# Nanobody variants against a SnoaL-like domain-containing protein

Target, a SnoaL-like domain-containing protein from Pseudomonadota: MLSRAFAEEFANDWLSAWNDRDIDRILSHYADDVVFHSPRIALVMENDATTVRGKKALQAYWTEALSRARSLFFAIDNVLVGSDAVTILYTNHREEKVAETFIFNEDGEVSLSIAAYGPA

Starting nanobody (VHH), numbered sequentially: EVQLLESGGGEVQPGGSLRLSCAASGFALRFYSMSWYRQAPGKQREWVSHIYPFGSTEYAESVKGRFTISRDNAKNTLYLQMSSLRAEDTAVYYCARHDDYDPNDADVWGQGTLVTVKP

Co-folded model of the target and the binder:
């Protein structure tokens, strides 16, 4: 069971790392065997994938995503705390509302993450 | 059951050093903010040091540069390394876990360990 203090520090560091385009700092939060789900994977990779498995594949995906998002900026809207989960509600640079949920393993690393997008 | 158990207290000469330990059970330290407090005889409990989940630390001005808070997440243990001890450091030392929904309240306390600095 994790604390609100943990969830808030995670959310702040995670958002800061994205806004700094610091891919190594972003990835430092993730387990080697992470599974990431997003509807945007297919768009970025120009295929029909909805899932990225493993930290190396995630690094490749996010490197490509960052290369396409020249003005990336995430603004936090809220942090929701679960038992072993954090959901970050944020607004991206395209004014899309995003809910991103992170499941943490016993070592404090993200093992599963899901991004969900609201209507434009 | 959530528990905190301090150890490592004792008698020490001025200028000496001690390391206090706080063993946590029933929860994982890595997911919480943790603090040390102390209470000298006849005085109110006072905050000494704080460590945040991601490792940032804070210290009371009276101990800054002499005390170091740290933790070992694998052993689920919080530490306070005390150096250059002075008579005014004599107190019962407590570790505390902080409440998720009230950032100023500790929600779990240990029983304390006595540190005595004697001439």
């Amino acid at each position: 069971m994790l604390s609100r203090a943990f969830a808030e520090e995670f959310a702040n560091d995670w958002l800061s790392a994205w806004n700094d385009r610091d891919i190594d700092r972003i990835l430092s939060h993730y387990a080697d065997d992470v599974v990431f789900h997003s509807p945007r994977i297919a768009l970025v990779m120009e295929n029909d994938a909805t899932t990225v498995r493993g930290k190396k594949a995630l690094q490749a995906y996010w490197t490509e995503a960052l290369s396409r998002a020249r003005s990336l900026f995430f603004a936090i809207d809220n942090v929701l705390v679960g038992s072993d989960a954090v959901t970050i509600l944020y607004t991206n640079h395209r004014e899309e509302k995003v809910a991103e949920t992170f499941i943490f393993n016993e070592d404090g690393e993200v093992s599963l993450s899901i991004a969900a997008y609201g209507p434009a | 059951e959530v528990q905190l158990l301090e150890s490592g207290g004792g008698e020490v000469q001025p200028g000496g050093s001690l390391r206090l330990s706080c063993a946590a059970s029933g929860f994982a330290l890595r997911f919480y903010s943790m603090s040390w407090y102390r209470q000298a005889p006849g005085k109110q409990r006072e905050w000494v040091s704080h460590i945040y989940p991601f490792g940032s630390t804070e210290y009371a001005e009276s101990v800054k540069g002499r005390f170091t808070i740290s933790r070992d997440n694998a052993k689920n243990t919080l530490y306070l390394q005390m150096s250059s001890l002075r008579a005014e450091d004599t107190a019962v030392y407590y570790c505390a876990r902080h409440d998720d929904y009230d950032p100023n309240d500790a929600d779990v306390w240990g029983q304390g360990t006595l540190v005595t600095v004697k001439p």

All structures and binding effects described here were predicted computationally, not measured in the laboratory.

## CDR1 and the neighbouring loops

Trial 1 concerned p.Arg30Leu in CDR1 and p.Pro53Asn in CDR2, which together hurt predicted binding. In the parent sequence, binder Arg30 hydrogen-bonded to the backbone of target loop residues Glu106 and Asp107, while binder Pro53 lay against the target helix at Ala5 and Phe6. The variant could not be placed reliably. Leucine's lack of a side-chain hydrogen-bond donor, or asparagine's polarity beside a nonpolar patch, may have been responsible.

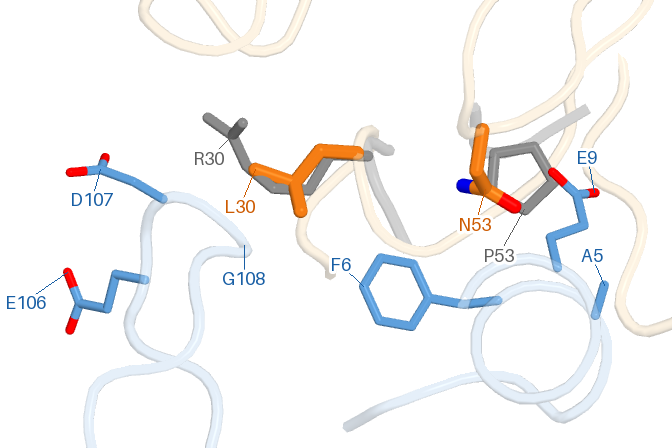
The p.Arg30Leu and p.Pro53Asn mutations (old side chains gray, new ones orange) with target Ala5, Phe6, Glu106 and Asp107 (blue). Dashes in these pictures mark polar contacts in a single prediction; the text follows the consensus of the predictions, so the two can differ.

In trial 2, the variant with p.Phe31Val in CDR1 and p.Phe54Ile in CDR2 was a weaker predicted binder than the parent sequence. Binder Phe31 had nestled against target Leu2, Phe6 and Gly108, and binder Phe54 against target Phe6, Glu9, Phe10 and His29. No dependable complex emerged. Although hydrophobic, the smaller, branched replacements probably could not cover the same surface as the rings.

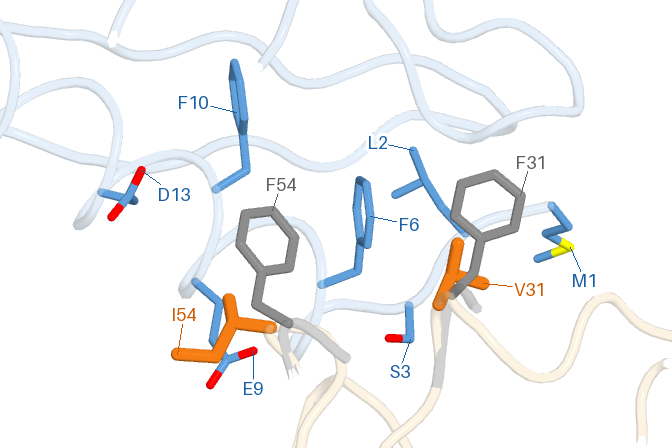
The p.Phe31Val and p.Phe54Ile mutations, overlaid on the parent pose, with target Leu2, Phe6, Glu9 and Phe10.

In trial 3, the computed effect of p.Phe31Ser and the CDR3 mutation p.Tyr101Glu on binding was negative. Binder Tyr101 had only grazed target Arg4, so losing the Phe31 ring seemed the likelier cause. However, the mutations were not separated, and their new contacts remained uncertain.

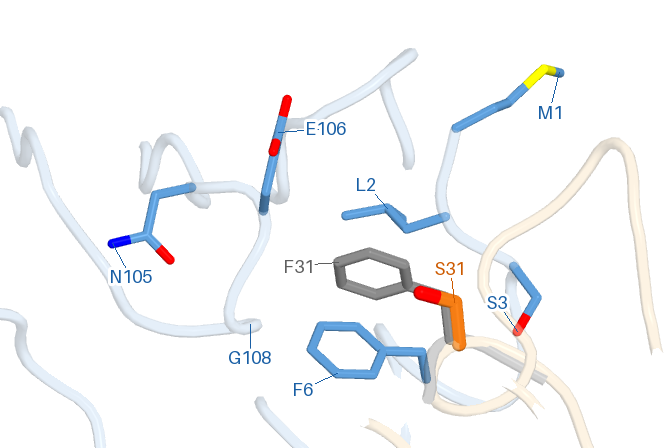
The p.Phe31Ser mutation, overlaid on the parent pose, with target Leu2, Ser3, Phe6 and Gly108.

Following p.Phe31Asp and p.Ser33Ile in CDR1 (trial 4), the nanobody was predicted to bind less tightly, and its position on the target was unresolved. Aspartate would have brought a charge to the largely nonpolar site of binder Phe31. Isoleucine also added bulk where binder Ser33 had lightly touched target Ala5.

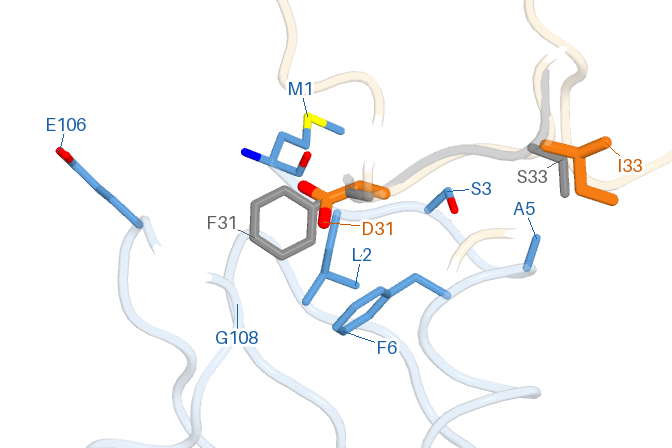
The p.Phe31Asp and p.Ser33Ile mutations, overlaid on the parent pose, with target Leu2, Ala5 and Phe6.

In trial 5, the modelled complex bearing p.Arg30Tyr and p.Tyr32Lys in CDR1 was likely looser than with the parent sequence. No trustworthy arrangement was found. Tyrosine may have failed to reproduce arginine's hydrogen bonds to the target loop, and flexible lysine may have been a poor substitute for the ring resting on target Ser3.

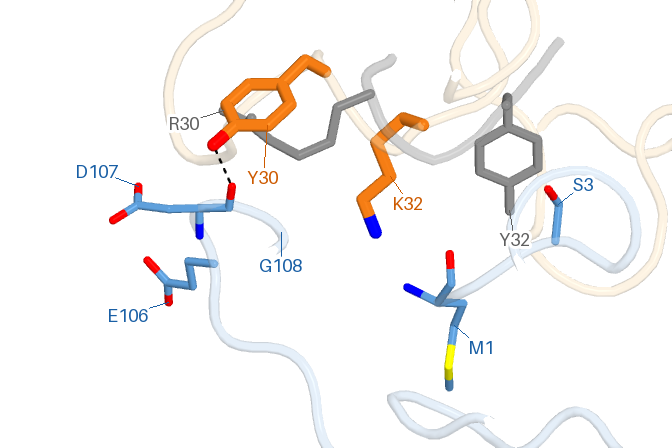
The p.Arg30Tyr and p.Tyr32Lys mutations with target Met1, Ser3, Glu106 and Asp107.

## CDR3 and the aromatic contacts

The trial 6 variant, with p.Tyr32Ile and the CDR3 mutation p.Asp100Asn, was expected to show weaker binding than the parent sequence. Binder Asp100 had leaned on target Arg4 and hydrogen-bonded to its backbone. Asparagine kept that size without the charge, while isoleucine removed the ring beside target Ser3. Either could have mattered, and the modelled geometry was too uncertain to interpret.

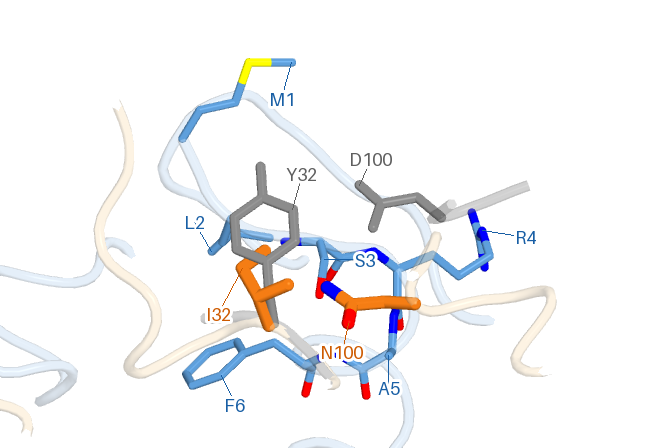
The p.Asp100Asn and p.Tyr32Ile mutations, overlaid on the parent pose, with target Met1, Ser3 and Arg4.

Trial 7 turned to p.Tyr52Val in CDR2 and p.Asp100Leu, a pair that impaired predicted binding. Binder Tyr52 had rested against target Glu9, which the shorter valine might not reach, and leucine could not form aspartate's side-chain hydrogen bond. The variant had no well-defined binding mode, and the starting design remained the parent sequence.

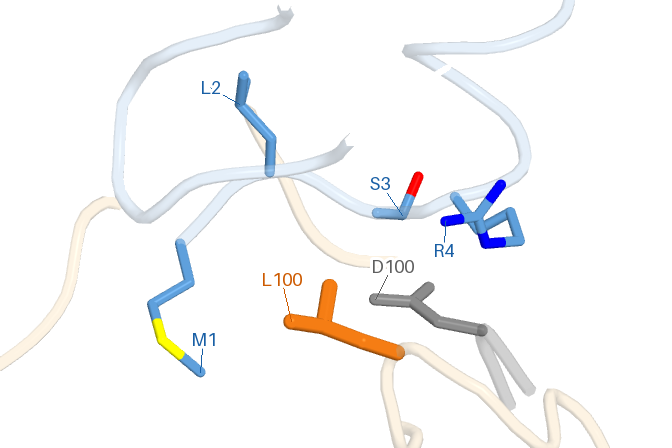
The p.Asp100Leu mutation with target Met1, Leu2, Ser3 and Arg4.

In trial 8, the variant with p.Tyr32Phe and p.Asp100Thr was a far stronger predicted binder than the parent sequence. Binder Phe32, lacking the tyrosine hydroxyl, kept the contact with target Ser3 and added the hydrophobic Met1. Binder Thr100 gave up target Arg4 and only brushed Ala5, but its neighbour Asp99 now met target Ser3 and hydrogen-bonded to the Arg4 backbone through side chain and backbone alike. Better nonpolar packing and a closer fit of CDR3 may both have contributed. Both mutations were carried forward.

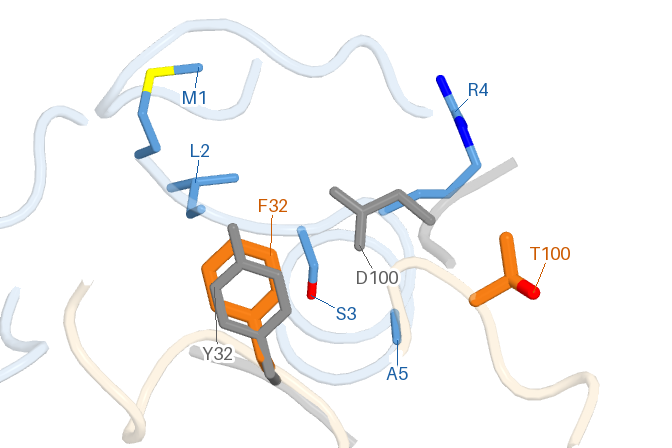
The p.Asp100Thr and p.Tyr32Phe mutations with target Met1, Ser3, Arg4 and Ala5.

In trial 9, the predicted effect of p.Phe32Asn and p.Asp99Ser on binding was strongly negative relative to the new parent sequence. Asparagine removed the ring that had covered target Met1 and Ser3, and serine was perhaps too short to keep aspartate's side-chain bond to the target Arg4 backbone. No reliable structure was available to confirm either explanation.

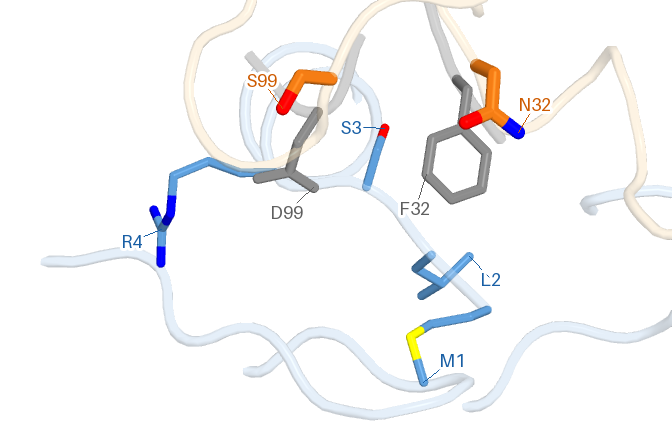
The p.Asp99Ser and p.Phe32Asn mutations with target Met1, Ser3 and Arg4.

Following p.Phe31Tyr and p.Thr100Ser (trial 10), the nanobody was computed to bind far less tightly, and it found no clear orientation on the target. Because binder Thr100 had made only marginal contact with target Ala5, one plausible cause was that the site around target Leu2, Phe6 and Gly108 could not accommodate tyrosine's hydroxyl. An effect of serine on CDR3 shape was not excluded.

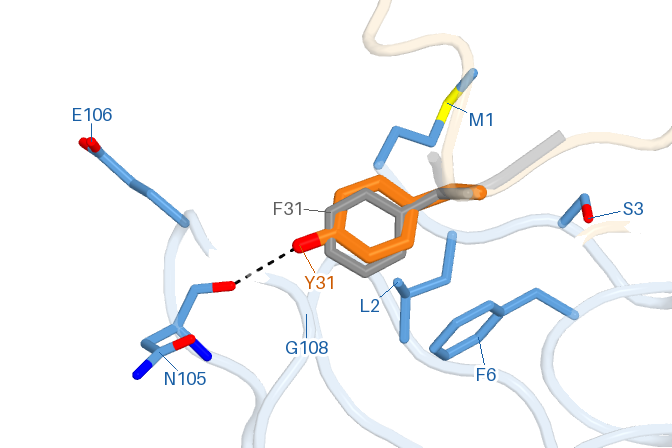
The p.Phe31Tyr mutation with target Leu2, Ser3, Phe6 and Gly108.

## The CDR1 flank

In trial 11, the modelled complex bearing p.Ala28Arg and p.Leu29Ile in CDR1 was likely tighter than with the parent sequence. Neither position touched the target consistently, before or after. Elsewhere, binder Tyr101 gained packing against target Glu8 and a hydrogen bond to the Glu9 backbone, while binder Arg30 lost its bond to target Glu106. The benefit was presumably indirect, through loop shape or arginine's longer-range attraction to an acidic surface. Both mutations joined the parent sequence.

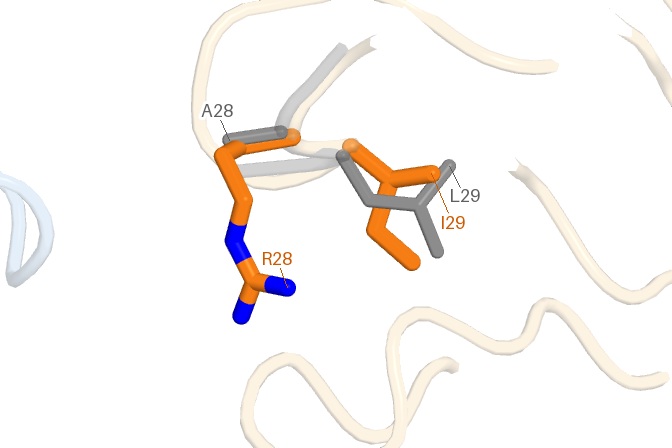
The p.Ala28Arg and p.Leu29Ile mutations, with no target residue close enough to be drawn.

## Loops facing the target's N-terminus and first helix

The trial 12 variant, with p.Pro53Ile and p.Asp99Tyr, was expected to bind more weakly than the parent sequence. Binder Ile53 kept target Phe6 but exchanged Ala5 for Glu9. Binder Tyr99 lay against target Ser3 and Arg4 and retained the backbone bonds to Arg4 and Ala5, but lacked aspartate's side-chain bond. Binder Arg30, Tyr52 and Tyr101 gained contacts, whereas Phe31, Phe54 and Tyr101 parted from target Phe104, Phe6 and Glu8, respectively. The lost aromatic packing may have outweighed the gains.

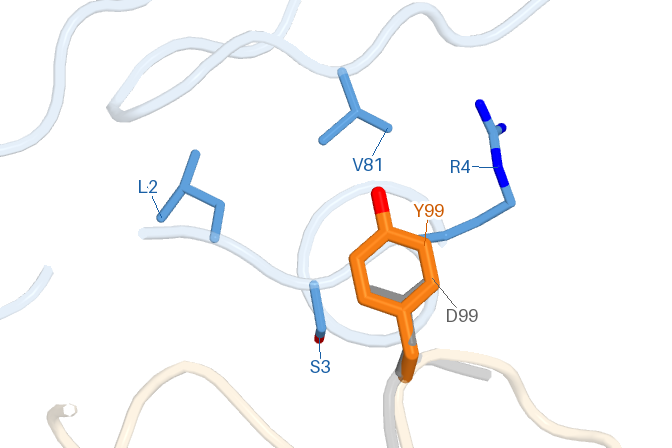
The p.Asp99Tyr mutation with target Leu2, Ser3, Arg4 and Val81.

Trial 13 concerned p.Phe54Tyr and the CDR3 mutation p.Arg97Gln, which together greatly hurt predicted binding. Binder Tyr54 kept target Phe6, Glu9 and His29 but lost Phe10, and binder Phe31 lost target Phe104. The hydroxyl may have unsettled this aromatic cluster. Neither residue at binder position 97 made persistent target contact, although the lost charge or altered loop support could also have mattered.

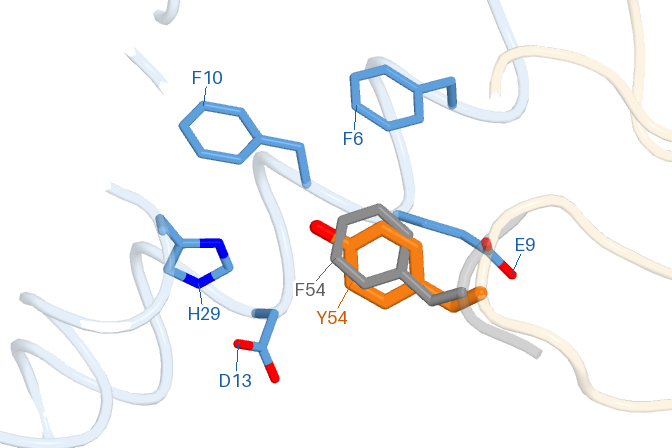
The p.Phe54Tyr mutation with target Phe6, Glu9, Phe10, Asp13 and His29.

In trial 14, the variant with p.Arg97Ile and p.Thr100Met in CDR3 was a weaker predicted binder than the parent sequence. Neither new side chain engaged the target steadily, so threonine's slight contact with target Ala5 disappeared. Binder Arg30 also lost its hold on target Asp107, and binder Asp99 its packing against target Ser3, suggesting that the loops had shifted.

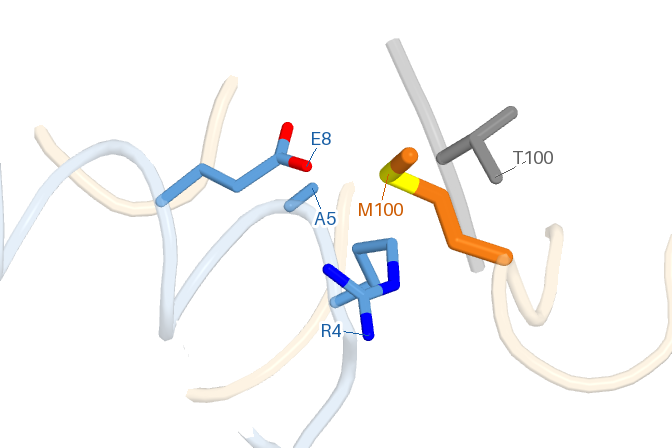
The p.Thr100Met mutation with target Arg4, Ala5 and Glu8.

In trial 15, the computed effect of p.Phe31Val and p.Thr100Lys on binding was strongly negative. The complex could not be modelled with confidence. Valine was probably too small to span target Leu2, Phe6, Phe104 and Gly108 as phenylalanine had, and lysine may have placed a positive charge unfavourably near target Arg4.

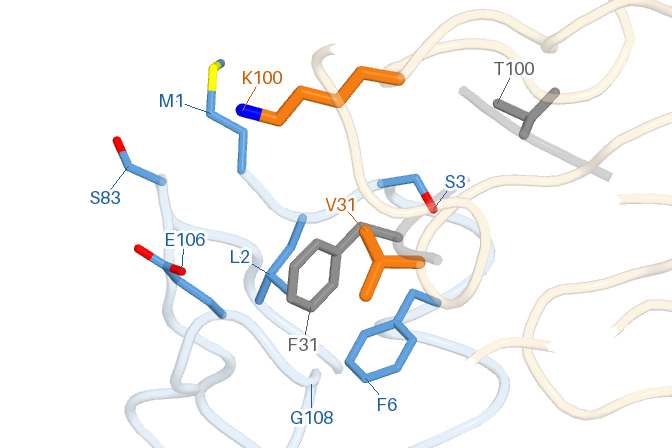
The p.Phe31Val and p.Thr100Lys mutations with target Leu2, Ser3, Phe6 and Gly108.

Following p.Ser33Pro in CDR1 and p.Tyr52Leu in CDR2 (trial 16), the nanobody was predicted to bind more tightly. Binder Pro33 settled against target Ala5, which serine had only skimmed, while binder Leu52 touched target Glu9 as faintly as tyrosine had in this parent sequence. Binder Phe32 gained target Leu2, although binder Asp99 lost its packing with target Ser3, and binder Tyr101 its packing with target Glu8 and bond to Glu9. Proline's rigid, nonpolar ring may have suited Ala5 and steadied CDR1, but its contribution was not isolated. Both mutations were retained.

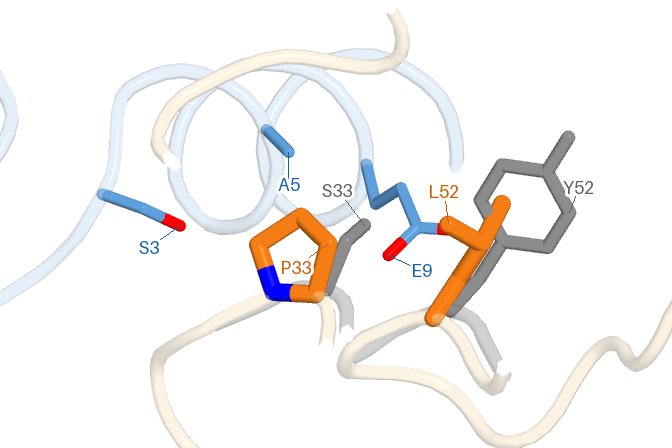
The p.Ser33Pro and p.Tyr52Leu mutations with target Ser3, Ala5 and Glu9.

## The whole interface

The best variant carried p.Ala28Arg, p.Leu29Ile, p.Tyr32Phe, p.Ser33Pro, p.Tyr52Leu and p.Asp100Thr. It ranked far above the starting design in predicted binding, and its interface was modelled with confidence.

Its sequence was: EVQLLESGGGEVQPGGSLRLSCAASGFRIRFFPMSWYRQAPGKQREWVSHILPFGSTEYAESVKGRFTISRDNAKNTLYLQMSSLRAEDTAVYYCARHDTYDPNDADVWGQGTLVTVKP

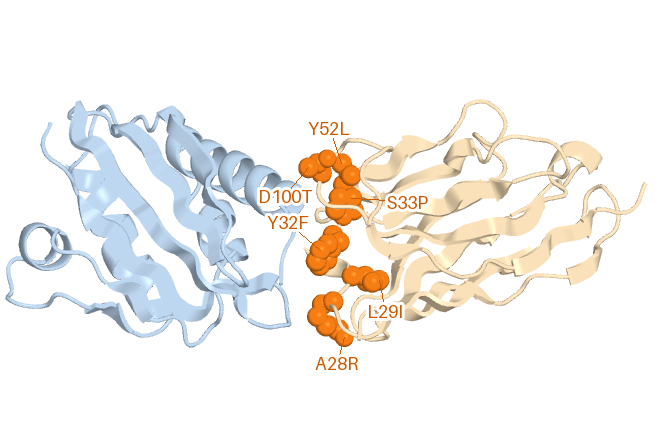
The final complex, with the target pale blue, the binder pale orange and side chains differing from the start as orange spheres.

The predictions favoured a binder that combined nonpolar packing with hydrogen bonds to the target's backbone. Phenylalanine was preferred at binder position 31, against target Leu2, Phe6, Phe104 and Gly108; at position 32, against target Met1, Leu2 and Ser3; and at position 54, against target Phe6, Glu9, Phe10 and His29. Compact prolines at binder positions 33 and 53 covered target Ala5, and binder Tyr101 lay along target Ala5 and Glu9. Binder Arg30 and Asp99 supplied side-chain hydrogen bonds to the backbone of target Asp107 and Arg4, respectively, while the backbones of binder Phe31 and Asp99 paired with the target stretch from Ser3 to Ala5. At the binder's periphery, the favoured combination was Arg28, Ile29, Leu52, Arg97 and Thr100.

The predictions disfavoured variants with smaller or more polar residues at binder positions 31 and 54, even tyrosine, as well as those lacking a ring at position 32 or replacing Arg30, Pro53, Arg97 or Asp99. Because every trial combined two mutations, these preferences for individual positions remained inferences.